Scientist: The target is an AfsR/SARP family transcriptional regulator from Micromonosporaceae, possibly just one domain of it: MRFTILGPVGARRGDVEVDLGGRQQRLVLALLLARHGSVVSLAELVDAIWNQDPPTSAANVVHRHIGLLRRIIEPDLPVRAVGAYLVRQAAGYQLRVDEDGVDLLRFRRLTAEARRADEPGPAVALYARALALWRGSCAAGLEPDLRRQPAFAAIDAERAEAVRDAVDVALLTDDVRWVIPALRQAIERDPLDEALRARLVLALAADGRQAEALASFQEIRRRLSAELGMDPSRELLGAYQRVLHQRFGPAAGDRSGHPPTARLAAVNHRRPATVVAELAGHRRTRAVGADKAAVRGRRAAHQGSAPHLPGNQR

The starting minibinder has 70 residues: SRLTREERAAIKHRLREPFFDIWAGFVALHRVLKAELERTGDPVFAELLADVKKAGQALQKIIDRVDERL

A model of the two together, with the target as the first chain:
């Protein structure tokens, strides 16, 4: 049995698509998959389906969805038997399936493996495989209100971080074109993210599309001023200046002399934007961005740029 | 008390991460408020976005002052 959540919620037995039932039942399965290995409380399931307005029968409806899903996942179980994969816990329900049986878990394994890779070529291949698992936003196809879950947003953030890491590694190679569509999709979801935009500027230039790279910088500069009243950050200005002086690509303009393995390790130790989520007042545990090795001096990795954060007005 | 060139550089270096964290917070606020404005059309989100822009301008003035005076 294989499950998908990196896009529309789905399940397959062999090559046959399995009917997961109605929208509430698919939401219950999606939450159990998103929280794989953890207990999802009955209260959380009730809140996900009805928010602050549950019917008096809410708990019974959830139990019915669980029973139906159990029959789908373990069709050979006797009617009253306790399943091995979808189990009742004291506080709620837990889904236990093989790690290879869930696209989310395969994605996490591939990205973790890519982050440990010693060479850019193998790392790029692993990121490409991980990103290819996605067919849309987490739990796509659910109604917007049902899909509005912290767990799904956290998974979508994992995709964005993997795209950032994939671009950084791809820039160490001769071929960045493959990652540009995924990077554009990440930017559409977060149009003012300067770190993503800096990567797009560099990737477009490395792909020989300098005019497009410069236009992309001008677009974000205008948006930052109009929407936030702020200048481009030091990182974004640095990317722009590198494109103007044609100092882009894995080794171009890099005077550190670091070997590819050491430079790849530095790329893989960048922290995710988890601090931003905490400052927004809604904290969630993310399964992203563990630092694996010593961090080199951040100033040197900033390419000797001016100390401004964010960048200056024009 | 007067600061040496090295002391000024050290202070600027220590300020980089706090400024980035605040900047990232404004981008996150903008993202949430923009999405709610598009979903609901409620003018309160447009007003909050305008307030976030005013705060961004104030942050930019602080950053500019640090760059000029330190």
């Amino acid at each position: 049995m294989r499950f998908t959540i990196l896009g529309p919620v789905g399940a397959r037995r062999g090559d046959v698509e399995v009917d997961l039932g109605g929208r509430q039942q698919r939401l219950v399965l999606a939450l159990l998959l998103a929280r794989h290995g953890s207990v999802v409380s009955l209260a959380e399931l009730v809140d996900a389906i009805w928010n602050q307005d549950p019917p008096t029968s809410a708990a019974n409806v959830v139990h019915r969805h669980i029973g139906l899903l159990r029959r789908i996942i373990e069709p050979d179980l006797p009617v009253r038997a306790v399943g091995a994969y979808l189990v009742r816990q004291a506080a709620g329900y837990q889904l236990r399936v093989d790690e290879d049986g869930v696209d989310l878990l395969r994605f996490r394994r591939l990205t973790a493996e890519a982050r440990r890779a010693d060479e850019p070529g193998p790392a790029v291949a692993l990121y490409a495989r991980a990103l290819a698992l996605w067919r849309g936003s987490c739990a796509a196809g659910l109604e917007p209100d049902l899909r509005r879950q912290p767990a799904f947003a956290a998974i979508d953030a994992e995709r964005a971080e993997a795209v950032r890491d994939a671009v950084d590694v791809a820039l160490l190679t001769d071929d960045v074109r493959w990652v540009i569509p995924a990077l554009r999709q990440a930017i559409e979801r977060d149009p003012l993210d300067e770190a993503l935009r800096a990567r797009l500027v560099l990737a477009l230039a490395a792909d020989g599309r300098q005019a497009e790279a410069l236009a992309s910088f001008q677009e974000i500069r205008r948006r930052l001023s109009a929407e936030l009243g702020m200048d481009p950050s030091r990182e974004l200005l640095g990317a722009y200046q590198r494109v103007l002086h044609q100092r882009f690509g894995p080794a171009a303009g890099d005077r550190s002399g670091h070997p590819p393995t050491a430079r790849l390790a530095a790329v893989n130790h960048r922290r995710p934007a988890t601090v931003v989520a905490e400052l927004a007042g809604h904290r969630r545990t993310r399964a992203v961005g563990a630092d694996k090795a010593a961090v080199r001096g951040r100033r040197a990795a900033h390419q000797g740029s001016a100390p401004h954060l964010p960048g200056n007005q024009r | 008390s007067r600061l040496t060139r090295e002391e000024r550089a050290a202070i600027k270096h220590r300020l980089r991460e706090p400024f980035f964290d605040i900047w990232a917070g404004f981008v996150a606020l903008h993202r949430v408020l923009k999405a709610e404005l598009e979903r609901t059309g409620d003018p309160v989100f447009a007003e909050l976005l305008a307030d976030v822009k005013k705060a961004g301008q104030a942050l930019q003035k602080i950053i500019d002052r640090v760059d000029e005076r330190l």

Where does it sit?

Colleague: On a patch of helices and loops, where hydrophobic L192, L224, L228 and M230 lie among charged residues such as D190, E194, E227 and R234. Binder helices 1 and 2 make the contacts. Here, numbers above 70 are the target's and the rest are the binder's. All structures and mutation effects are inferred from computation rather than measured.

Scientist: In helix 1, E36 forms a salt bridge with R148, and in helix 2, V52 grazes L228. How does E36L with V52I stack up against the start?

Colleague: Behind it in predicted binding, with no reliable placement on the target. Leucine cannot keep the salt bridge, a plausible cause, though V52I may contribute.

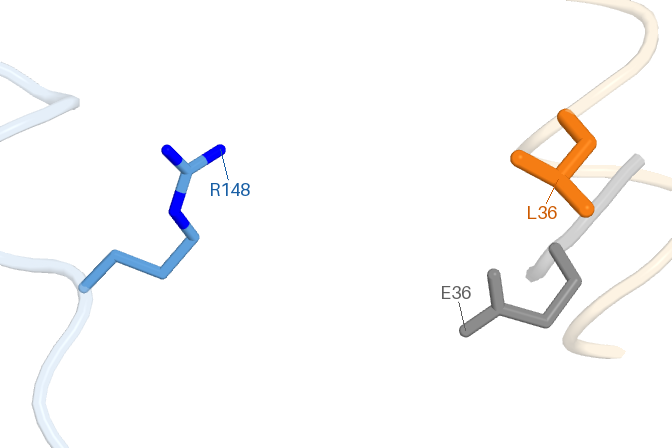
E36L beside target R148, with the old side chain gray, the new one orange and target residues blue. Here and below, any dashes link polar atoms that lie close in one sampled model; a bond that most other predictions lack is treated as absent in the text.

Scientist: Back on the start, helix 1's R16 lies near the like-charged R234, while R31 pairs with D190. Before I order R16A with R31Y, does it hurt binding?

Colleague: Yes, predicted binding suffers badly, and the binder's position becomes uncertain. Losing the charge pair with D190 may be responsible, but neither mutation is isolated.

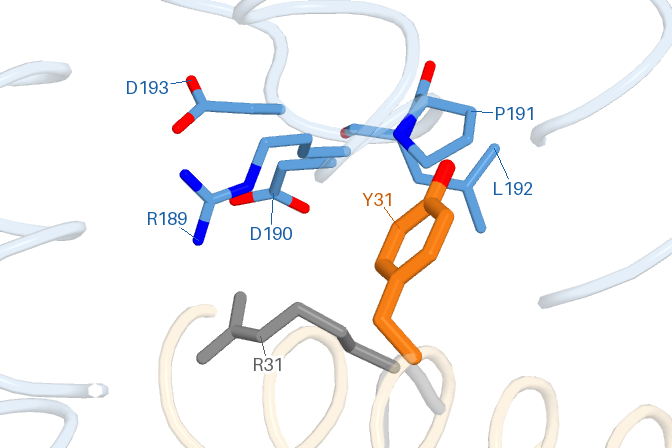
R31Y, overlaid on the earlier pose, near target R189, D190 and L192.

Scientist: H13 in helix 1 and D42 in a loop make no lasting target contact. Does H13E with D42E weaken binding?

Colleague: No, it is predicted to strengthen it, making this the current lead. Neither glutamate holds a contact, but the binder shifts, bringing F26 against M230 and taking K53 off G229. The contacts don't clearly explain the gain.

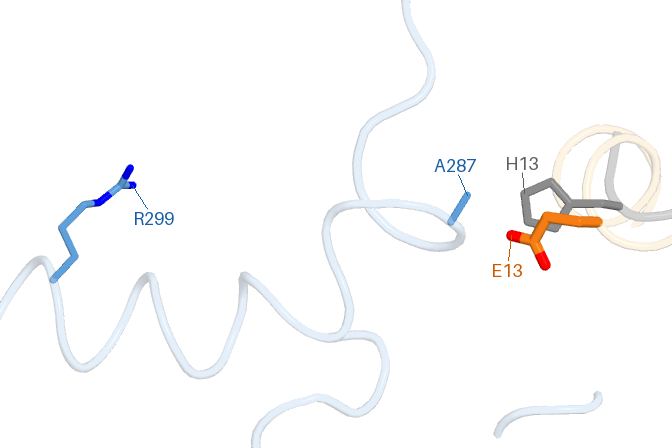
H13E with target A287 and R299.

Scientist: R16 now only brushes R234, and its neighbor E17 has no steady partner. Give a verdict on R16W with E17W: tighter, looser or the same?

Colleague: Looser, by prediction, with no dependable pose. Two adjacent bulky rings may be a poor substitute for charged helix surface.

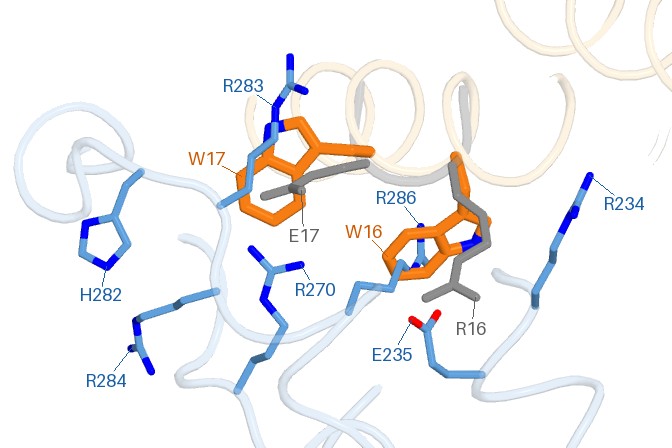
R16W and E17W, overlaid on the earlier pose, near target R234 and E235.

Scientist: In helix 1, F20 grazes E235 and V27 rests against L192. Is F20Y with V27A favorable for binding?

Colleague: Neutral as modelled, so the lead stays. Y20 skims A195, A27 skims L228, and a shift brings binder L59 against M230. That contact might offset the lost packing on L192.

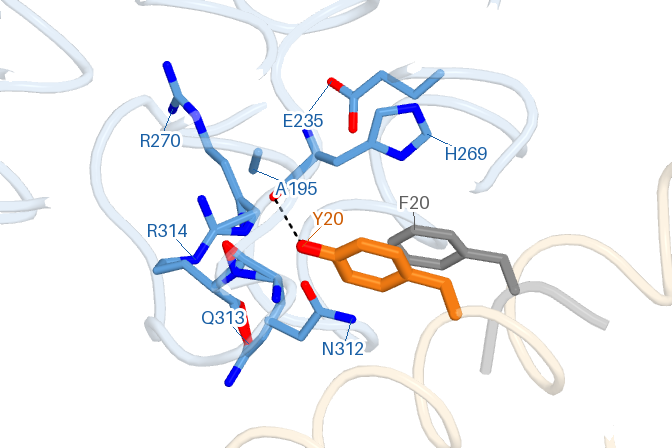
F20Y with target A195 and E235.

Scientist: E13 has no stable contact, while Q57 in helix 2 lies against G229. Does E13I with Q57N disrupt association?

Colleague: Yes, severely in the prediction, which gives no trustworthy pose. Shorter asparagine may not reach G229, or the charge at 13 may matter indirectly.

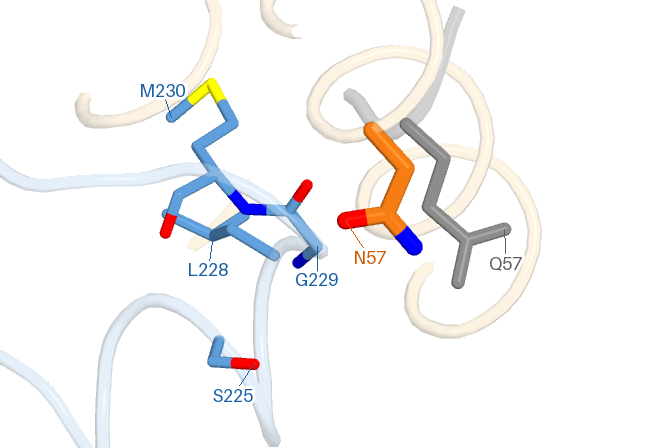
Q57N, overlaid on the earlier pose, near target L228, G229 and M230.

Scientist: With R16 brushing R234 and V27 against L192, how does R16K plus V27G compare with the current lead?

Colleague: Far behind in predicted binding, and without a settled position. Glycine removes the side chain that meets L192 and destabilizes helices, which may explain why this candidate fares worse than the one with alanine. The lysine could also matter.

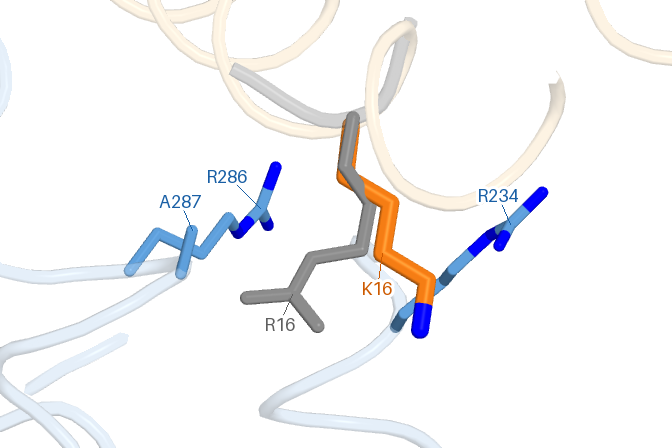
R16K, overlaid on the earlier pose, with target R234, R286 and A287.

Scientist: A28 in helix 1 has no regular contact. K53 in helix 2 hydrogen-bonds to the A226 backbone and lies along A226, E227 and L228. Would A28D with K53E hurt binding?

Colleague: Yes, computed binding drops sharply, and no clear pose emerges. Reversing the charge beside E227 probably causes repulsion, and D28 adds another acid near an already acidic site.

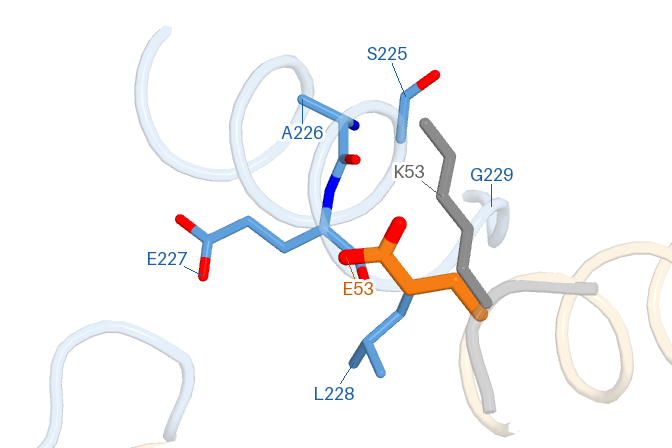
K53E, overlaid on the earlier pose, beside target A226, E227 and L228.

Scientist: Does V27W with A28L weaken binding? It enlarges both the valine on L192 and its unengaged neighbor.

Colleague: Yes, the predicted loss is large, and the placement is unreliable. Tryptophan may be too big for the space by L192, although leucine's share is unknown.

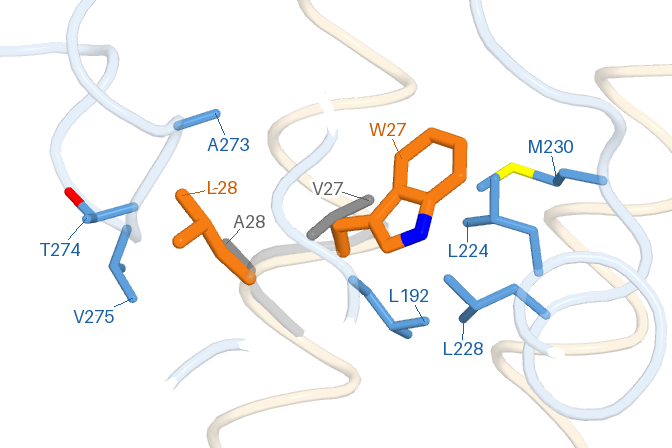
V27W and A28L, overlaid on the earlier pose, near target L192, L224, L228 and M230.

Scientist: In helix 1, E17 still lacks a partner, while W23 presses against E194, L224, M230 and S233. What is the verdict on E17K with W23R?

Colleague: Much tighter, by prediction, and this becomes the current lead. R23 forms a salt bridge with E194, hydrogen-bonds to the D231 backbone and still meets M230 and S233. The binder shifts, losing F26's packing on M230 and a salt bridge from D67 to R234. Arginine seems suited to a spot offering both nonpolar surface and an acid. K17 makes no steady contact, but its charge reversal could help too.

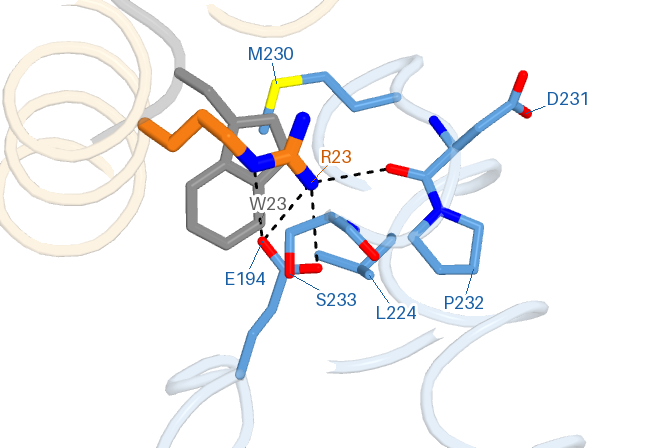
W23R among target E194, M230, D231 and S233.

Scientist: F26 in helix 1 now just grazes L228 and M230, and Q57 still meets G229. Is F26L with Q57R favorable?

Colleague: Neither favorable nor harmful in the prediction, so it isn't kept. Both replacements retain the old contacts, and binder L59 moves against M230. Apparently 26 needs no ring, and another long side chain serves at 57.

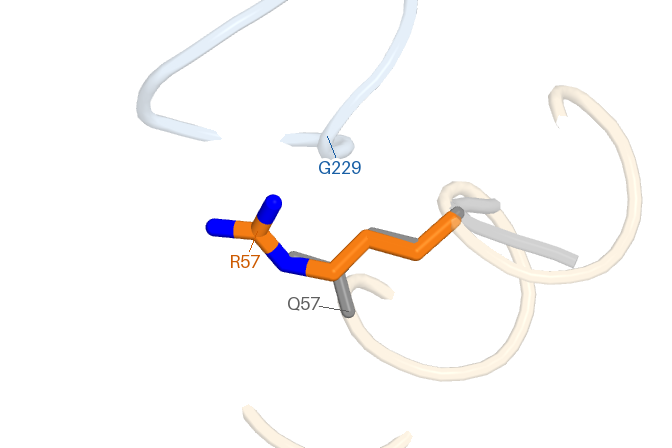
Q57R beside target G229.

Scientist: In this lead, R16 lies against R234 despite their like charges, and D21, also in helix 1, has no steady contact. Does R16Y with D21E disrupt association?

Colleague: No, modelled association is about the same, and the lead stands. Y16 rests on R234, E21 stays unengaged, and a shift lets E13 form a salt bridge with R234. That looks helpful, so the contacts don't explain the lack of gain.

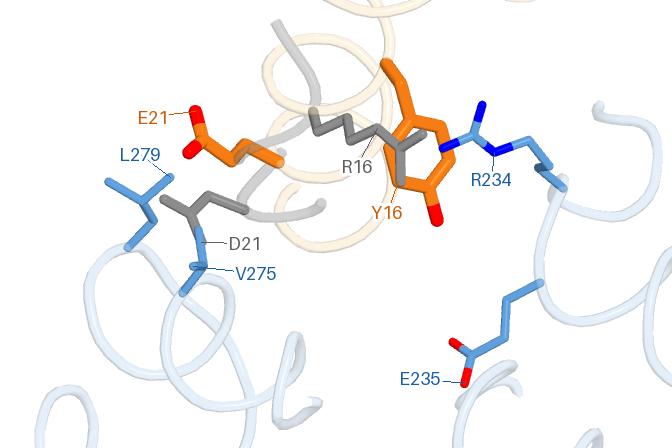
R16Y and D21E with target R234, E235, V275 and L279.

Scientist: How does R16Y with Q57R, replacing the residues on R234 and G229, stack up against the current lead?

Colleague: Roughly level in predicted binding, and it isn't carried forward. Both contacts persist, and E13 again pairs with R234 as the binder moves. The replacements seem to fill much the same roles.

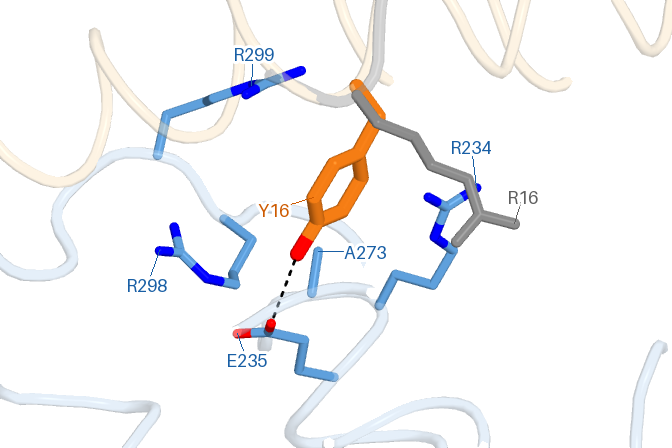
R16Y, with the old binder overlaid on the new pose, near target R234 and E235.

Scientist: And R16Y with F26L, changing the arginine on R234 and the ring that skims L228 and M230? Does that hurt binding?

Colleague: No, it is predicted to be essentially neutral, leaving the lead unchanged. Y16 and L26 keep those contacts, and the shifted pose has the same E13 salt bridge. Both positions appear to allow some latitude.

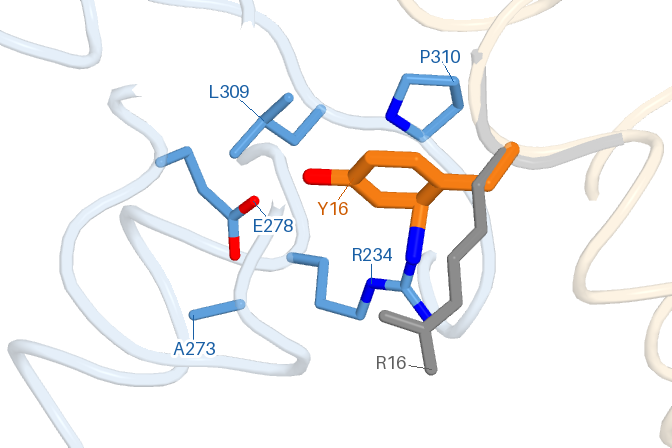
R16Y, with the old binder overlaid on the new pose, near target R234 and A273.

Scientist: R16 sits against R234. Q60 in helix 2 touches M230 and D231 and hydrogen-bonds to the D231 backbone. Does R16E with Q60L weaken binding?

Colleague: Yes, greatly, according to the prediction. E16 gains a salt bridge with R234, and binder D64 moves away from the like-charged D231. However, L60 touches only D231, without the hydrogen bond. Losing glutamine's contacts may outweigh the better charge pairing, though E16 could share the blame.

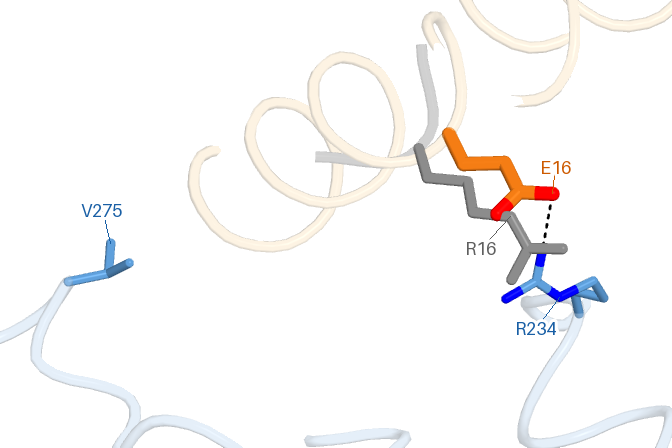
R16E with target R234 and V275.

Scientist: Which candidate is best overall?

Colleague: The one carrying H13E, E17K, W23R and D42E, with a confidently modelled interface and predicted binding far ahead of the start: SRLTREERAAIKERLRKPFFDIRAGFVALHRVLKAELERTGEPVFAELLADVKKAGQALQKIIDRVDERL

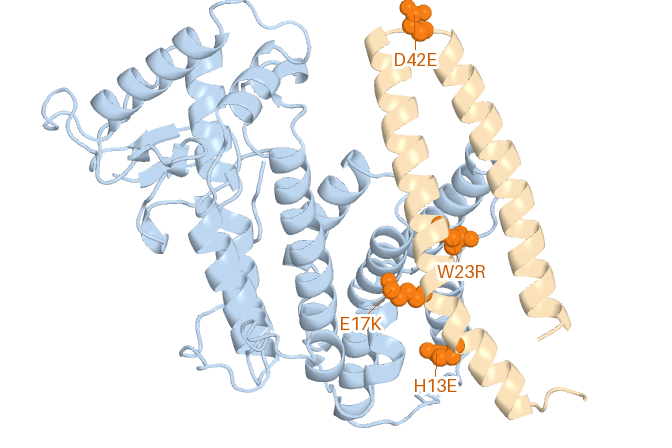
The final complex, with the target pale blue, the binder pale orange and side chains that differ from the start as orange spheres.

Scientist: So what does this target want from a binder?

Colleague: The predictions favor modest hydrophobic packing surrounded by matched charges and backbone hydrogen bonds. On helix 1, that means arginine at 23 for E194, a compact nonpolar residue at 27 for L192, and H30 against L192, E227 and L228, with R31 pairing with D190 and E36 with R148. On helix 2, they favor hydrogen-bond donors, K53 and Q60, for the backbones of A226 and D231, and a long side chain at 57 over G229. Tyrosine at 16 and leucine at 26 are tolerated.

Since the mutations come in pairs, the warnings are inferences: avoid glycine or great bulk at 27, an acid at 53, and nonpolar or aromatic replacements at 31, 36 and 60. A new salt bridge to R234 is not by itself a sign of better predicted binding.